Sequence edits in a minibinder against an HxlR-type helix-turn-helix protein

The target is an HTH hxlR-type domain-containing protein from Actinomycetes.

Target sequence: MNSIHDDACPSFEDTLELIGRRWTGSVLKAAAQGARRFGEYRAMIDGISDRLLSQRLKELEAVGLIERTVIPTTPVQIRYQLAPDGQALLDALLPLAQWSMHRSGPRGAGRILSST

Starting binder sequence: MSEAGLSRSERERFKRELIRPLLKAILFYADRYRRRRAAGNPRGARIARRFEEMFREYLEDALAQ

Predicted starting complex, target first:
């Protein structure tokens, strides 16, 4: 029972694992491009299933990169928009990916933002 | 070290264009950590600190180049 010791040291790998999951970059890019409703994300991300899109949106909401808003209209509207934390992340990751490709090849931070 | 053909002004420009966004991200998430801790949101603060430390590692890597 030693997991507490490891939890006290946040790591680069834990963050990359969250961001490097398949479709995460595509969802964040769609949000940055103005997607709000579920169908808008689906239309902007070729090949993603509804199940995976829903799962990724929940994961990104859980870490605060996307905000889910319920608008109490008739009918009710659900919106997913890029949160300030998500915008700050993208603003740093895009130049970092570009730098990584010049120095390390495609396996560096550039993979984080790939659509696959 | 870096390929001998790399332009010095290109490398300096990449550091400015890479370093500045990394510093902005670090400061943004450090501020988020402090605000969320003060607001009684320890989970949100922990997440912000995780992102801050990630970008600090990226900054250290960039400066070592």
């Amino acid at each position: 029972m030693n997991s507490i010791h490891d939890d006290a040291c946040p790591s680069f790998e834990d963050t990359l694992e969250l961001i490097g999951r398949r479709w995460t970059g595509s969802v964040l890019k769609a949000a940055a491009q103005g997607a709000r409703r579920f169908g808008e994300y689906r239309a902007m991300i070729d090949g993603i299933s509804d199940r995976l899109l829903s799962q990724r949106l929940k994961e990104l909401e859980a870490v605060g990169l996307i905000e889910r808003t319920v608008i109490p209209t008739t009918p009710v509207q659900i919106r997913y928009q890029l949160a300030p934390d998500g915008q700050a992340l993208l603003d740093a990751l895009l130049p970092l990916a570009q730098w990584s490709m010049h120095r390390s090849g495609p396996r560096g931070a550039g993979r984080i933002l790939s659509s696959t | 070290m870096s390929e001998a053909g790399l332009s010095r002004s290109e490398r300096e420009r990449f550091k400015r264009e890479l370093i500045r966004p990394l510093l902005k991200a670090i400061l943004f998430y450090a501020d988020r950590y402090r605000r969320r801790r003060a607001a009684g949101n320890p989970r949100g603060a922990r997440i912000a600190r995780r992102f801050e430390e990630m970008f600090r590692e990226y900054l250290e890597d960039a400066l070592a180049q």

All complexes described here are computer models, and the binding outcomes drawn from them are predicted rather than measured.

The first mutant carries Arg50→Asn in binder helix 2, where the arginine only grazes target Pro10 and Thr15. Engineered into the starting design, the edit greatly tightens predicted binding. Asn50 hydrogen-bonds to the backbone of target Pro10 and Ser11 and to Thr15, and rests against Phe12 and Thr15. Binder Tyr58 also gains contact with target Leu93. The short amide, both a donor and an acceptor, probably matches the polar groups where this target loop enters a helix. This mutant becomes the parent sequence.

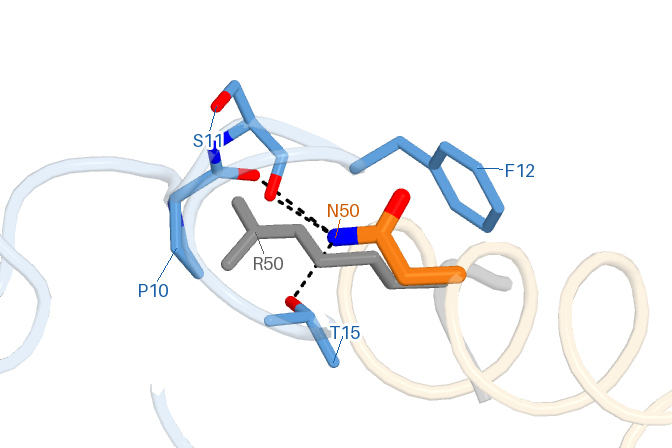
Arg50→Asn, with the old side chain in gray, the new one in orange, and target Pro10, Ser11, Phe12 and Thr15 in blue. Dashes in these pictures mark polar contacts in a single prediction; a bond that most other predictions lack is treated as absent in the text.

Arg13→Ala shortens a residue of binder helix 1 that has no lasting contact with the target. In the model, binding holds steady. Alanine makes no contact either, which suggests that this position lies outside the interface. The edit is not kept.

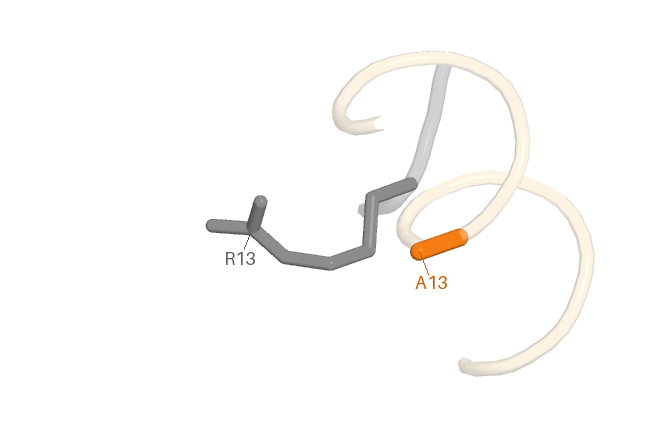
Arg13→Ala, with no target residue near enough to be drawn.

Phe14→Met/Leu18→Ala/Phe28→His/Arg32→Met spans binder helix 1. In the parent sequence, Phe14 touches target Trp99, Leu18 touches Leu96 and Trp99, Phe28 covers Pro84, Asp85 and Ala88, and Arg32 forms a salt bridge with Asp85. When these edits are applied, binding should persist largely unchanged. Met14 reaches target Gln98, Trp99 and His102, while Ala18 retains only Trp99. His28 keeps target Pro84 and Ala88 and hydrogen-bonds to Asp85, which Met32 merely brushes. Binder Pro21, Leu22 and Ala62 pick up target Ala92, Leu96 and Trp99, respectively. Gains may offset losses, and the parent sequence stands.

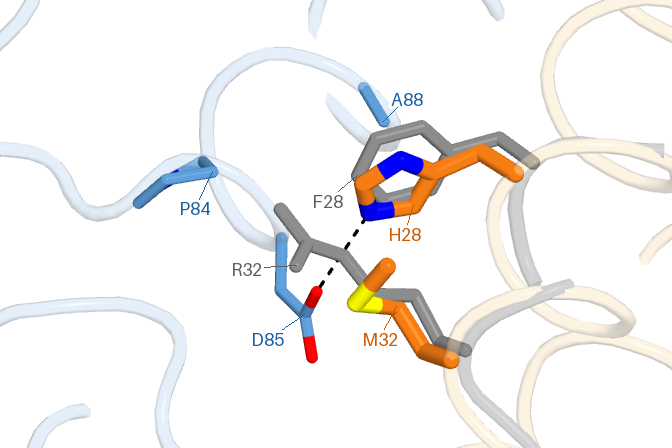
Phe28→His/Arg32→Met beside target Pro84, Asp85 and Ala88.

Phe14→Leu removes the binder ring that lies against target Trp99. The prediction is probably no real difference in affinity. Leu14 contacts target Trp99 and His102, and binder Gln65 also settles against Trp99. An aliphatic side chain appears to serve here about as well as an aromatic one, and Phe14 stays.

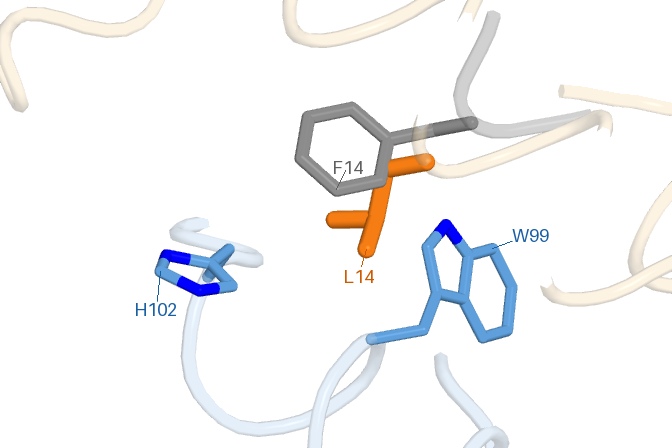
Phe14→Leu beside target Trp99 and His102.

The next mutant is Glu3→Arg/Leu22→Arg/Phe28→Val/Tyr58→Phe. Glu3, in the binder's N-terminal loop, pairs with target Arg103, and Leu22 lightly touches target Ala92. Phe28 covers target Pro84, Asp85 and Ala88, and Tyr58 meets target Leu93 and Leu96. The computed consequence for complex formation is a large loss. No reliable binding geometry emerges, so new contacts cannot be assigned. Arg22 may bring charge onto a nonpolar surface, and Val28 may cover too little, but no edit can be singled out.

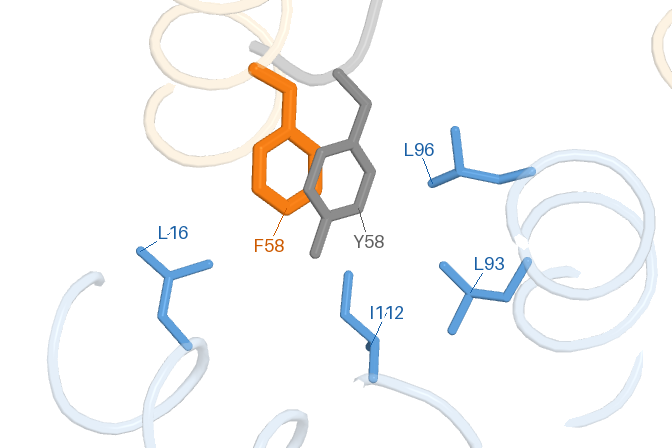
Tyr58→Phe, with the mutant overlaid on the parent pose, near target Leu16, Leu93, Leu96 and Ile112.

Arg11→Phe alters a helix 1 position that has no stable target contact in the parent sequence. In terms of predicted binding, it is neither a gain nor a loss. The ring also finds no partner on the target, which probably explains the indifference, and it is not adopted.

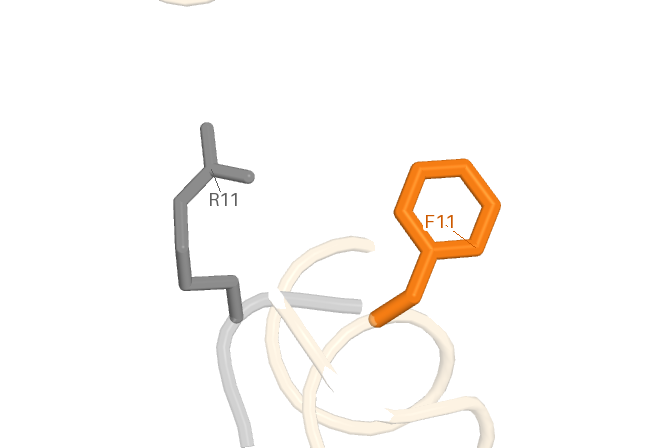
Arg11→Phe, with the parent binder overlaid on the new pose and no target residue near enough to be drawn.

Glu3→Gln neutralizes the binder side chain that forms a salt bridge with target Arg103. Engineered into the parent sequence, the edit preserves modelled binding. Gln3 has no persistent target contact, so the bridge seems dispensable, as ion pairs on flexible, solvated loops often are. The parent sequence is unchanged.

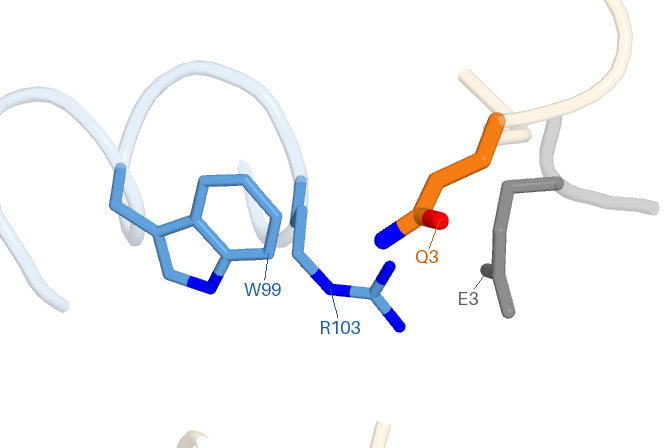
Glu3→Gln, with the parent binder overlaid on the new pose, near target Trp99 and Arg103.

Arg46→Lys exchanges basic residues where binder helix 2 leans on target Cys9. Binding stays level, according to the model. Lys46 keeps that contact, while binder Tyr58 loses its contact with target Leu93. Either long side chain can apparently lie against the cysteine, and Arg46 is retained.

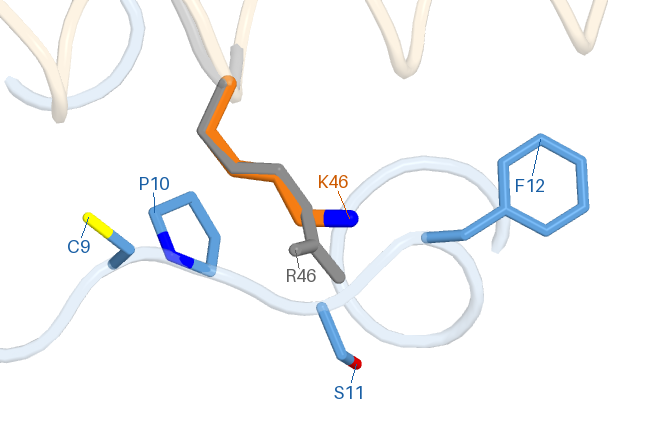
Arg46→Lys beside target Cys9, Pro10, Ser11 and Phe12.

Leu18→Phe enlarges the helix 1 residue that sits against target Leu96 and Trp99. When it is applied, binding is expected to weaken. Phe18 touches target Pro95 and Trp99 but no longer Leu96, which binder Leu22 now meets, and binder Pro21 loses its hold on Pro95. The ring is probably too bulky for the leucine's niche and disturbs the neighboring packing.

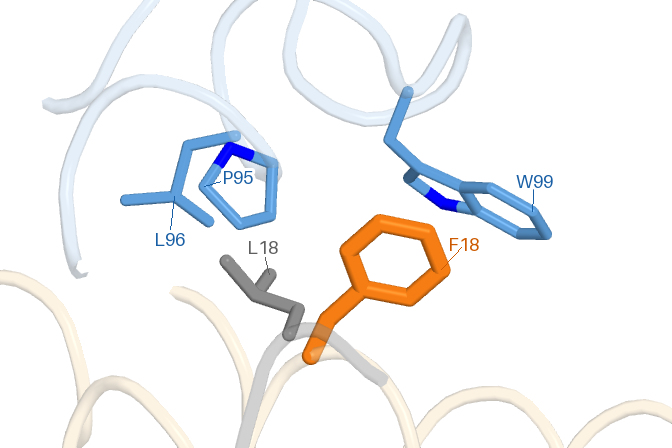
Leu18→Phe beside target Pro95, Leu96 and Trp99.

Leu18→Phe/Ile47→Val/Asn50→Ile/Tyr58→Leu combines that edit with changes in helix 2. There, Ile47 touches target Pro10 and Val63, Asn50 hydrogen-bonds to target Pro10, Ser11 and Thr15, and Tyr58 lies on target Leu93 and Leu96. The models point to a large loss in affinity. Val47 keeps its partners, and Phe18 meets target Pro95, Leu96 and Trp99. Ile50 still touches target Phe12 and Thr15 but makes no hydrogen bonds, Leu58 scarcely reaches the target leucines, and binder Glu53 and Glu57 leave Phe12. Losing the asparagine's bonds is a plausible cause, although this mutant does not isolate it.

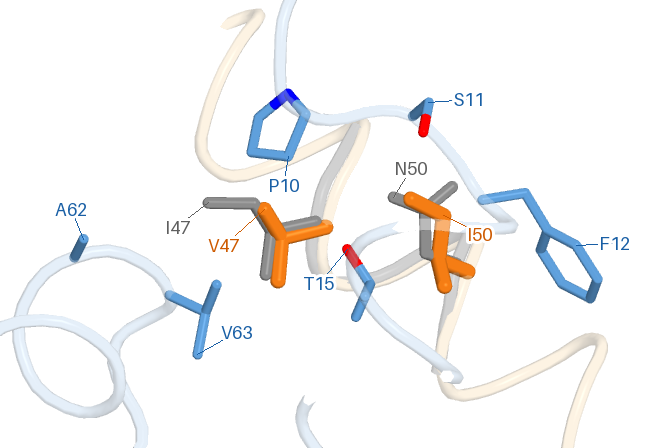
Ile47→Val/Asn50→Ile among target Pro10, Ser11, Phe12, Thr15, Ala62 and Val63.

Glu3→Leu/Pro21→Ser/Arg43→Lys/Arg46→Phe replaces the binder's partners for target Arg103 and Pro95, along with the arginines lying on target Cys9. Arg43 also hydrogen-bonds to the backbone of target Ala8 and Ala62. The predicted effect on complex formation is negligible. Leu3 contacts target Gln98 and His102, Ser21 skims Asp91, Ala92 and Pro95, and Lys43 and Phe46 stay on Cys9. The backbone bonds from position 43 disappear, as does that from binder Asn50 to target Ser11. Added packing may compensate, since binder Phe14 and Leu18 gain target Pro95 and binder Phe51 gains target Val63. None of these edits is kept.

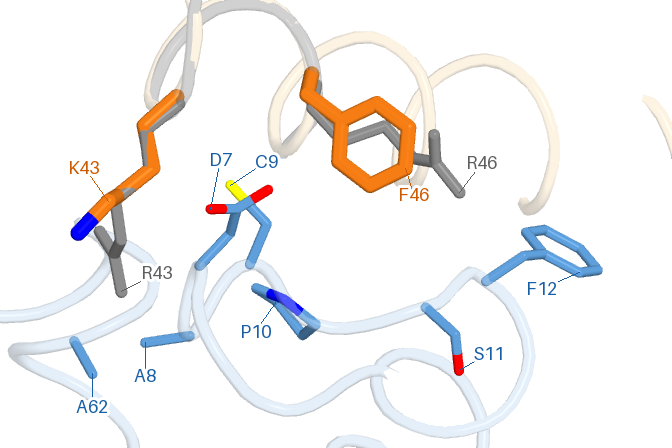
Arg43→Lys/Arg46→Phe beside target Asp7 through Phe12 and Ala62.

Arg11→Lys/Leu18→Ala/Phe28→Pro/Tyr29→Glu falls entirely in binder helix 1. Arg11 is free of the target, Leu18 touches target Leu96 and Trp99, and both aromatics lie on target Asp85 and Ala88, with Tyr29 hydrogen-bonding to the backbone of Asp85 and Leu89. In terms of predicted binding, this is a large step backward from the parent sequence. The binder cannot be placed with confidence. Proline may distort the helix and glutamate may repel target Asp85, but their effects cannot be separated.

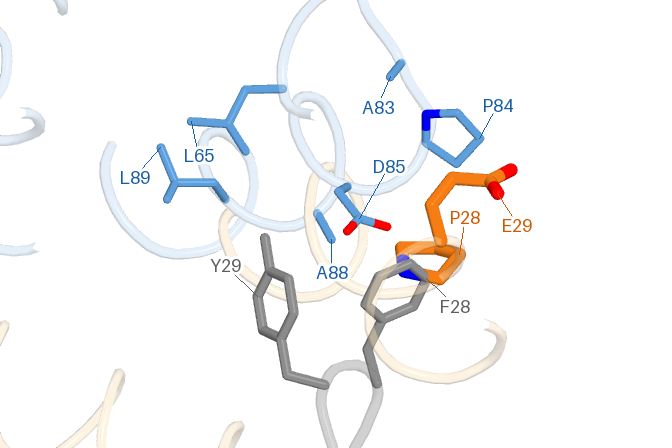
Phe28→Pro/Tyr29→Glu, with the mutant overlaid on the parent pose, near target Pro84, Asp85, Ala88 and Leu89.

Glu3→Val/Ala25→Leu/Phe28→Leu/Arg32→Pro changes the binder's salt-bridge partners for target Arg103 and Asp85, the ring over target Pro84, Asp85 and Ala88, and an alanine that just reaches target Ala88 and Ala92. Engineered into the parent sequence, these edits sharply loosen modelled binding. No well-defined complex results. A proline within helix 1, crowding at position 25 and loss of the ring are all possible causes.

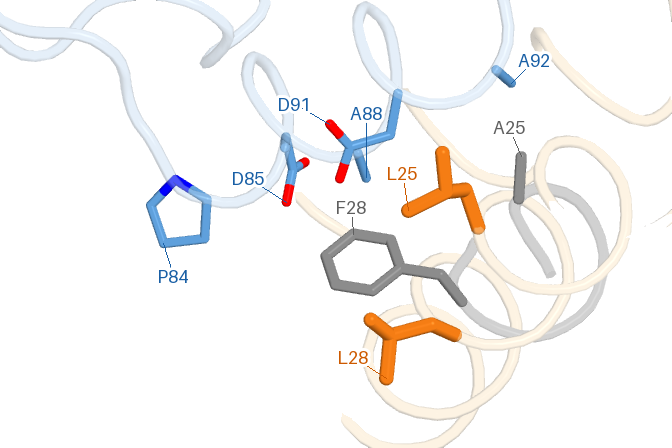
Ala25→Leu/Phe28→Leu, with the mutant overlaid on the parent pose, near target Pro84, Asp85, Ala88, Asp91 and Ala92.

In Leu6→Ser/Arg11→Tyr/Leu18→Ile/Phe55→Tyr, the first two positions start without stable target contacts. Leu18 touches target Leu96 and Trp99, and Phe55, in helix 2, sits against target Leu89, Ala92 and Leu93. Binding drops steeply, per the model, and the binder's placement becomes uncertain. A hydroxyl at position 55 would suit that nonpolar patch poorly, though the other edits, including the beta-branched Ile18, may contribute.

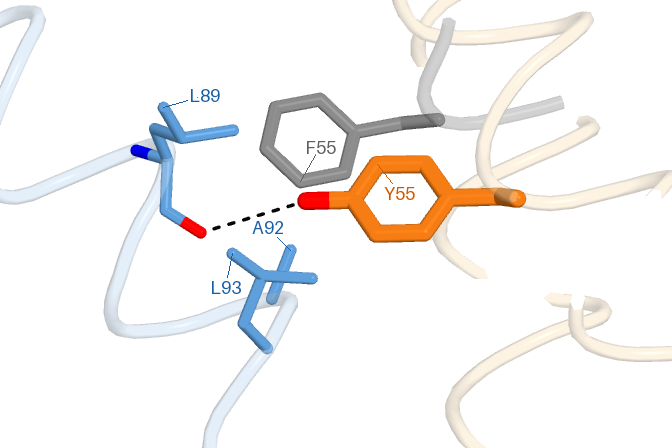
Phe55→Tyr beside target Leu89, Ala92 and Leu93.

Phe51→Tyr adds a hydroxyl to the helix 2 ring that contacts target Thr15, Ile19, Leu65 and Leu89. With this edit, binding is expected to weaken greatly. The model finds no dependable pose, and here a single edit is responsible. The largely hydrophobic pocket probably has neither room nor a suitable hydrogen-bond partner for the extra oxygen.

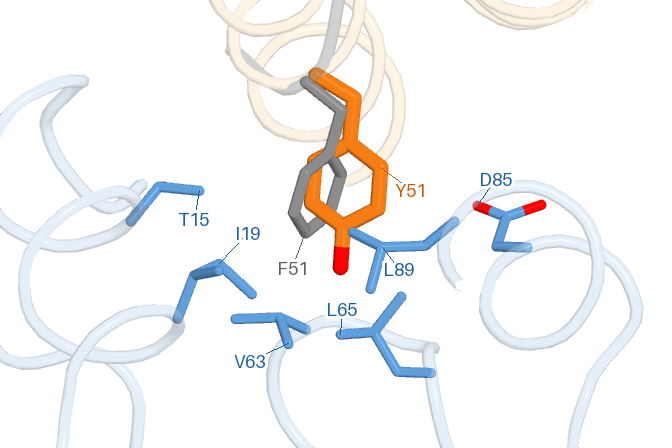
Phe51→Tyr, with the mutant overlaid on the parent pose, near target Thr15, Ile19, Leu65 and Leu89.

Leu18→Ala, now on its own, trims the binder side chain that touches target Leu96 and Trp99. Predicted affinity shows no real difference. Ala18 keeps Trp99, while binder Leu22 and Ala62 gain target Leu96 and Trp99, respectively. Nearby residues seem to make up for a smaller side chain more readily than they accommodate a larger one. Leu18 remains in the parent sequence.

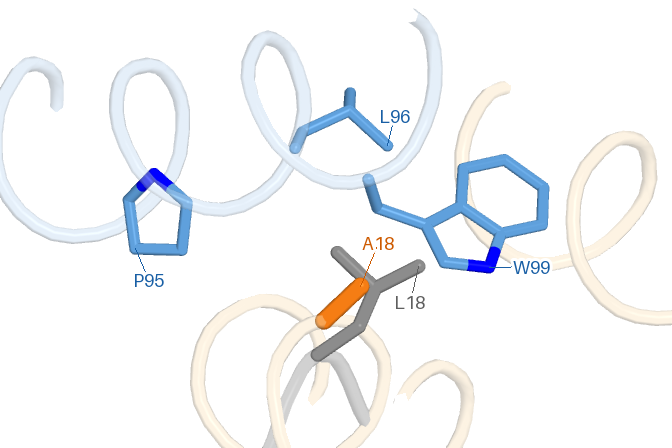
Leu18→Ala beside target Pro95, Leu96 and Trp99.

Phe28→Lys places a positive charge where the binder ring covers target Pro84, Asp85 and Ala88. For complex formation, the predicted result is a large loss, with no trustworthy arrangement of the chains. Lysine could in principle pair with target Asp85, but a flexible, charged chain apparently cannot replace the broad packing surface of a ring.

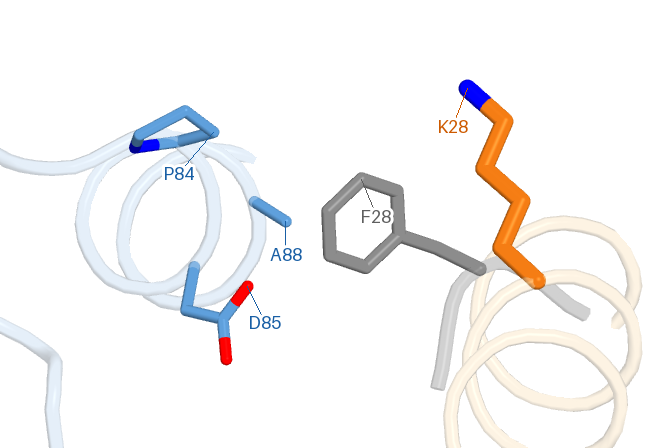
Phe28→Lys, with the mutant overlaid on the parent pose, near target Pro84, Asp85 and Ala88.

Pro21→Ala/Phe28→Tyr/Tyr58→Phe/Ala62→Val involves both binder helices. Pro21 rests on target Pro95, Phe28 on Pro84, Asp85 and Ala88, and Tyr58 on Leu93 and Leu96, while binder Ala62 has no regular contact. In terms of predicted binding, the mutant is an improvement over the parent sequence. Tyr28 lies on target Asp85 and Ala88 and hydrogen-bonds to the side chain and backbone of Asp85, which loses its salt bridge with binder Arg32. Phe58 keeps the target leucines, Ala21 grazes target Asp91, Ala92 and Pro95, and Val62 brushes target Leu96 and Trp99. Binder Leu6 and Leu18 gain target His102 and Pro95, respectively, and binder Gln65 hydrogen-bonds to Trp99. The tyrosine's bonds and a more regular helix without proline may both help, but neither is isolated. All four edits are carried forward.

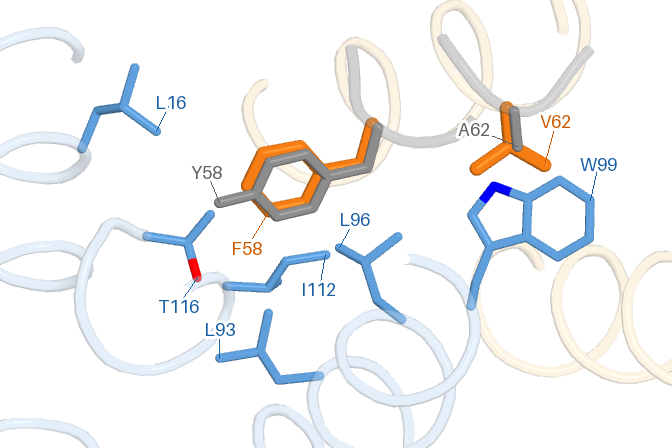
Tyr58→Phe/Ala62→Val near target Leu16, Leu93, Leu96, Trp99, Ile112 and Thr116.

The best design overall is Pro21→Ala/Phe28→Tyr/Arg50→Asn/Tyr58→Phe/Ala62→Val. Its interface is modelled with confidence, and it is predicted to bind far better than the starting design.

Final binder sequence: MSEAGLSRSERERFKRELIRALLKAILYYADRYRRRRAAGNPRGARIARNFEEMFREFLEDVLAQ

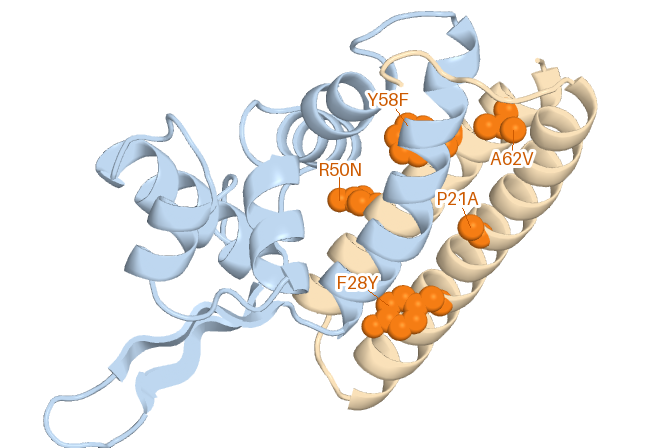
The whole final complex, with the target in pale blue, the binder in pale orange and the side chains that differ from the start as orange spheres.

The predictions favor a binder with a hydrophobic center flanked by hydrogen bonds. In helix 2, Phe51, Met54, Phe55 and an aromatic residue at 58 cover the target surface formed by Leu16, Ile19, Leu65, Leu89, Ala92, Leu93 and Leu96. On one flank, asparagine at binder position 50 bonds to target Pro10, Ser11 and Thr15 and gives the only gain traced to a single edit. Near target Asp85, the models favor keeping binder Tyr29 and a ring at 28, where tyrosine belongs to the best combination. Around target Trp99, they accept several nonpolar side chains at binder position 14, and leucine or alanine at 18. Binder positions 3, 11, 13 and 46 tolerate change, and the salt bridges from Glu3 and Arg32 appear optional. The predictions argue against a hydroxyl at 51, lysine at 28 and phenylalanine at 18. Less certainly, because these edits come only in combinations, they also disfavor tyrosine at 55, isoleucine at 50, charge at 22 or 29, and proline at 28 or 32.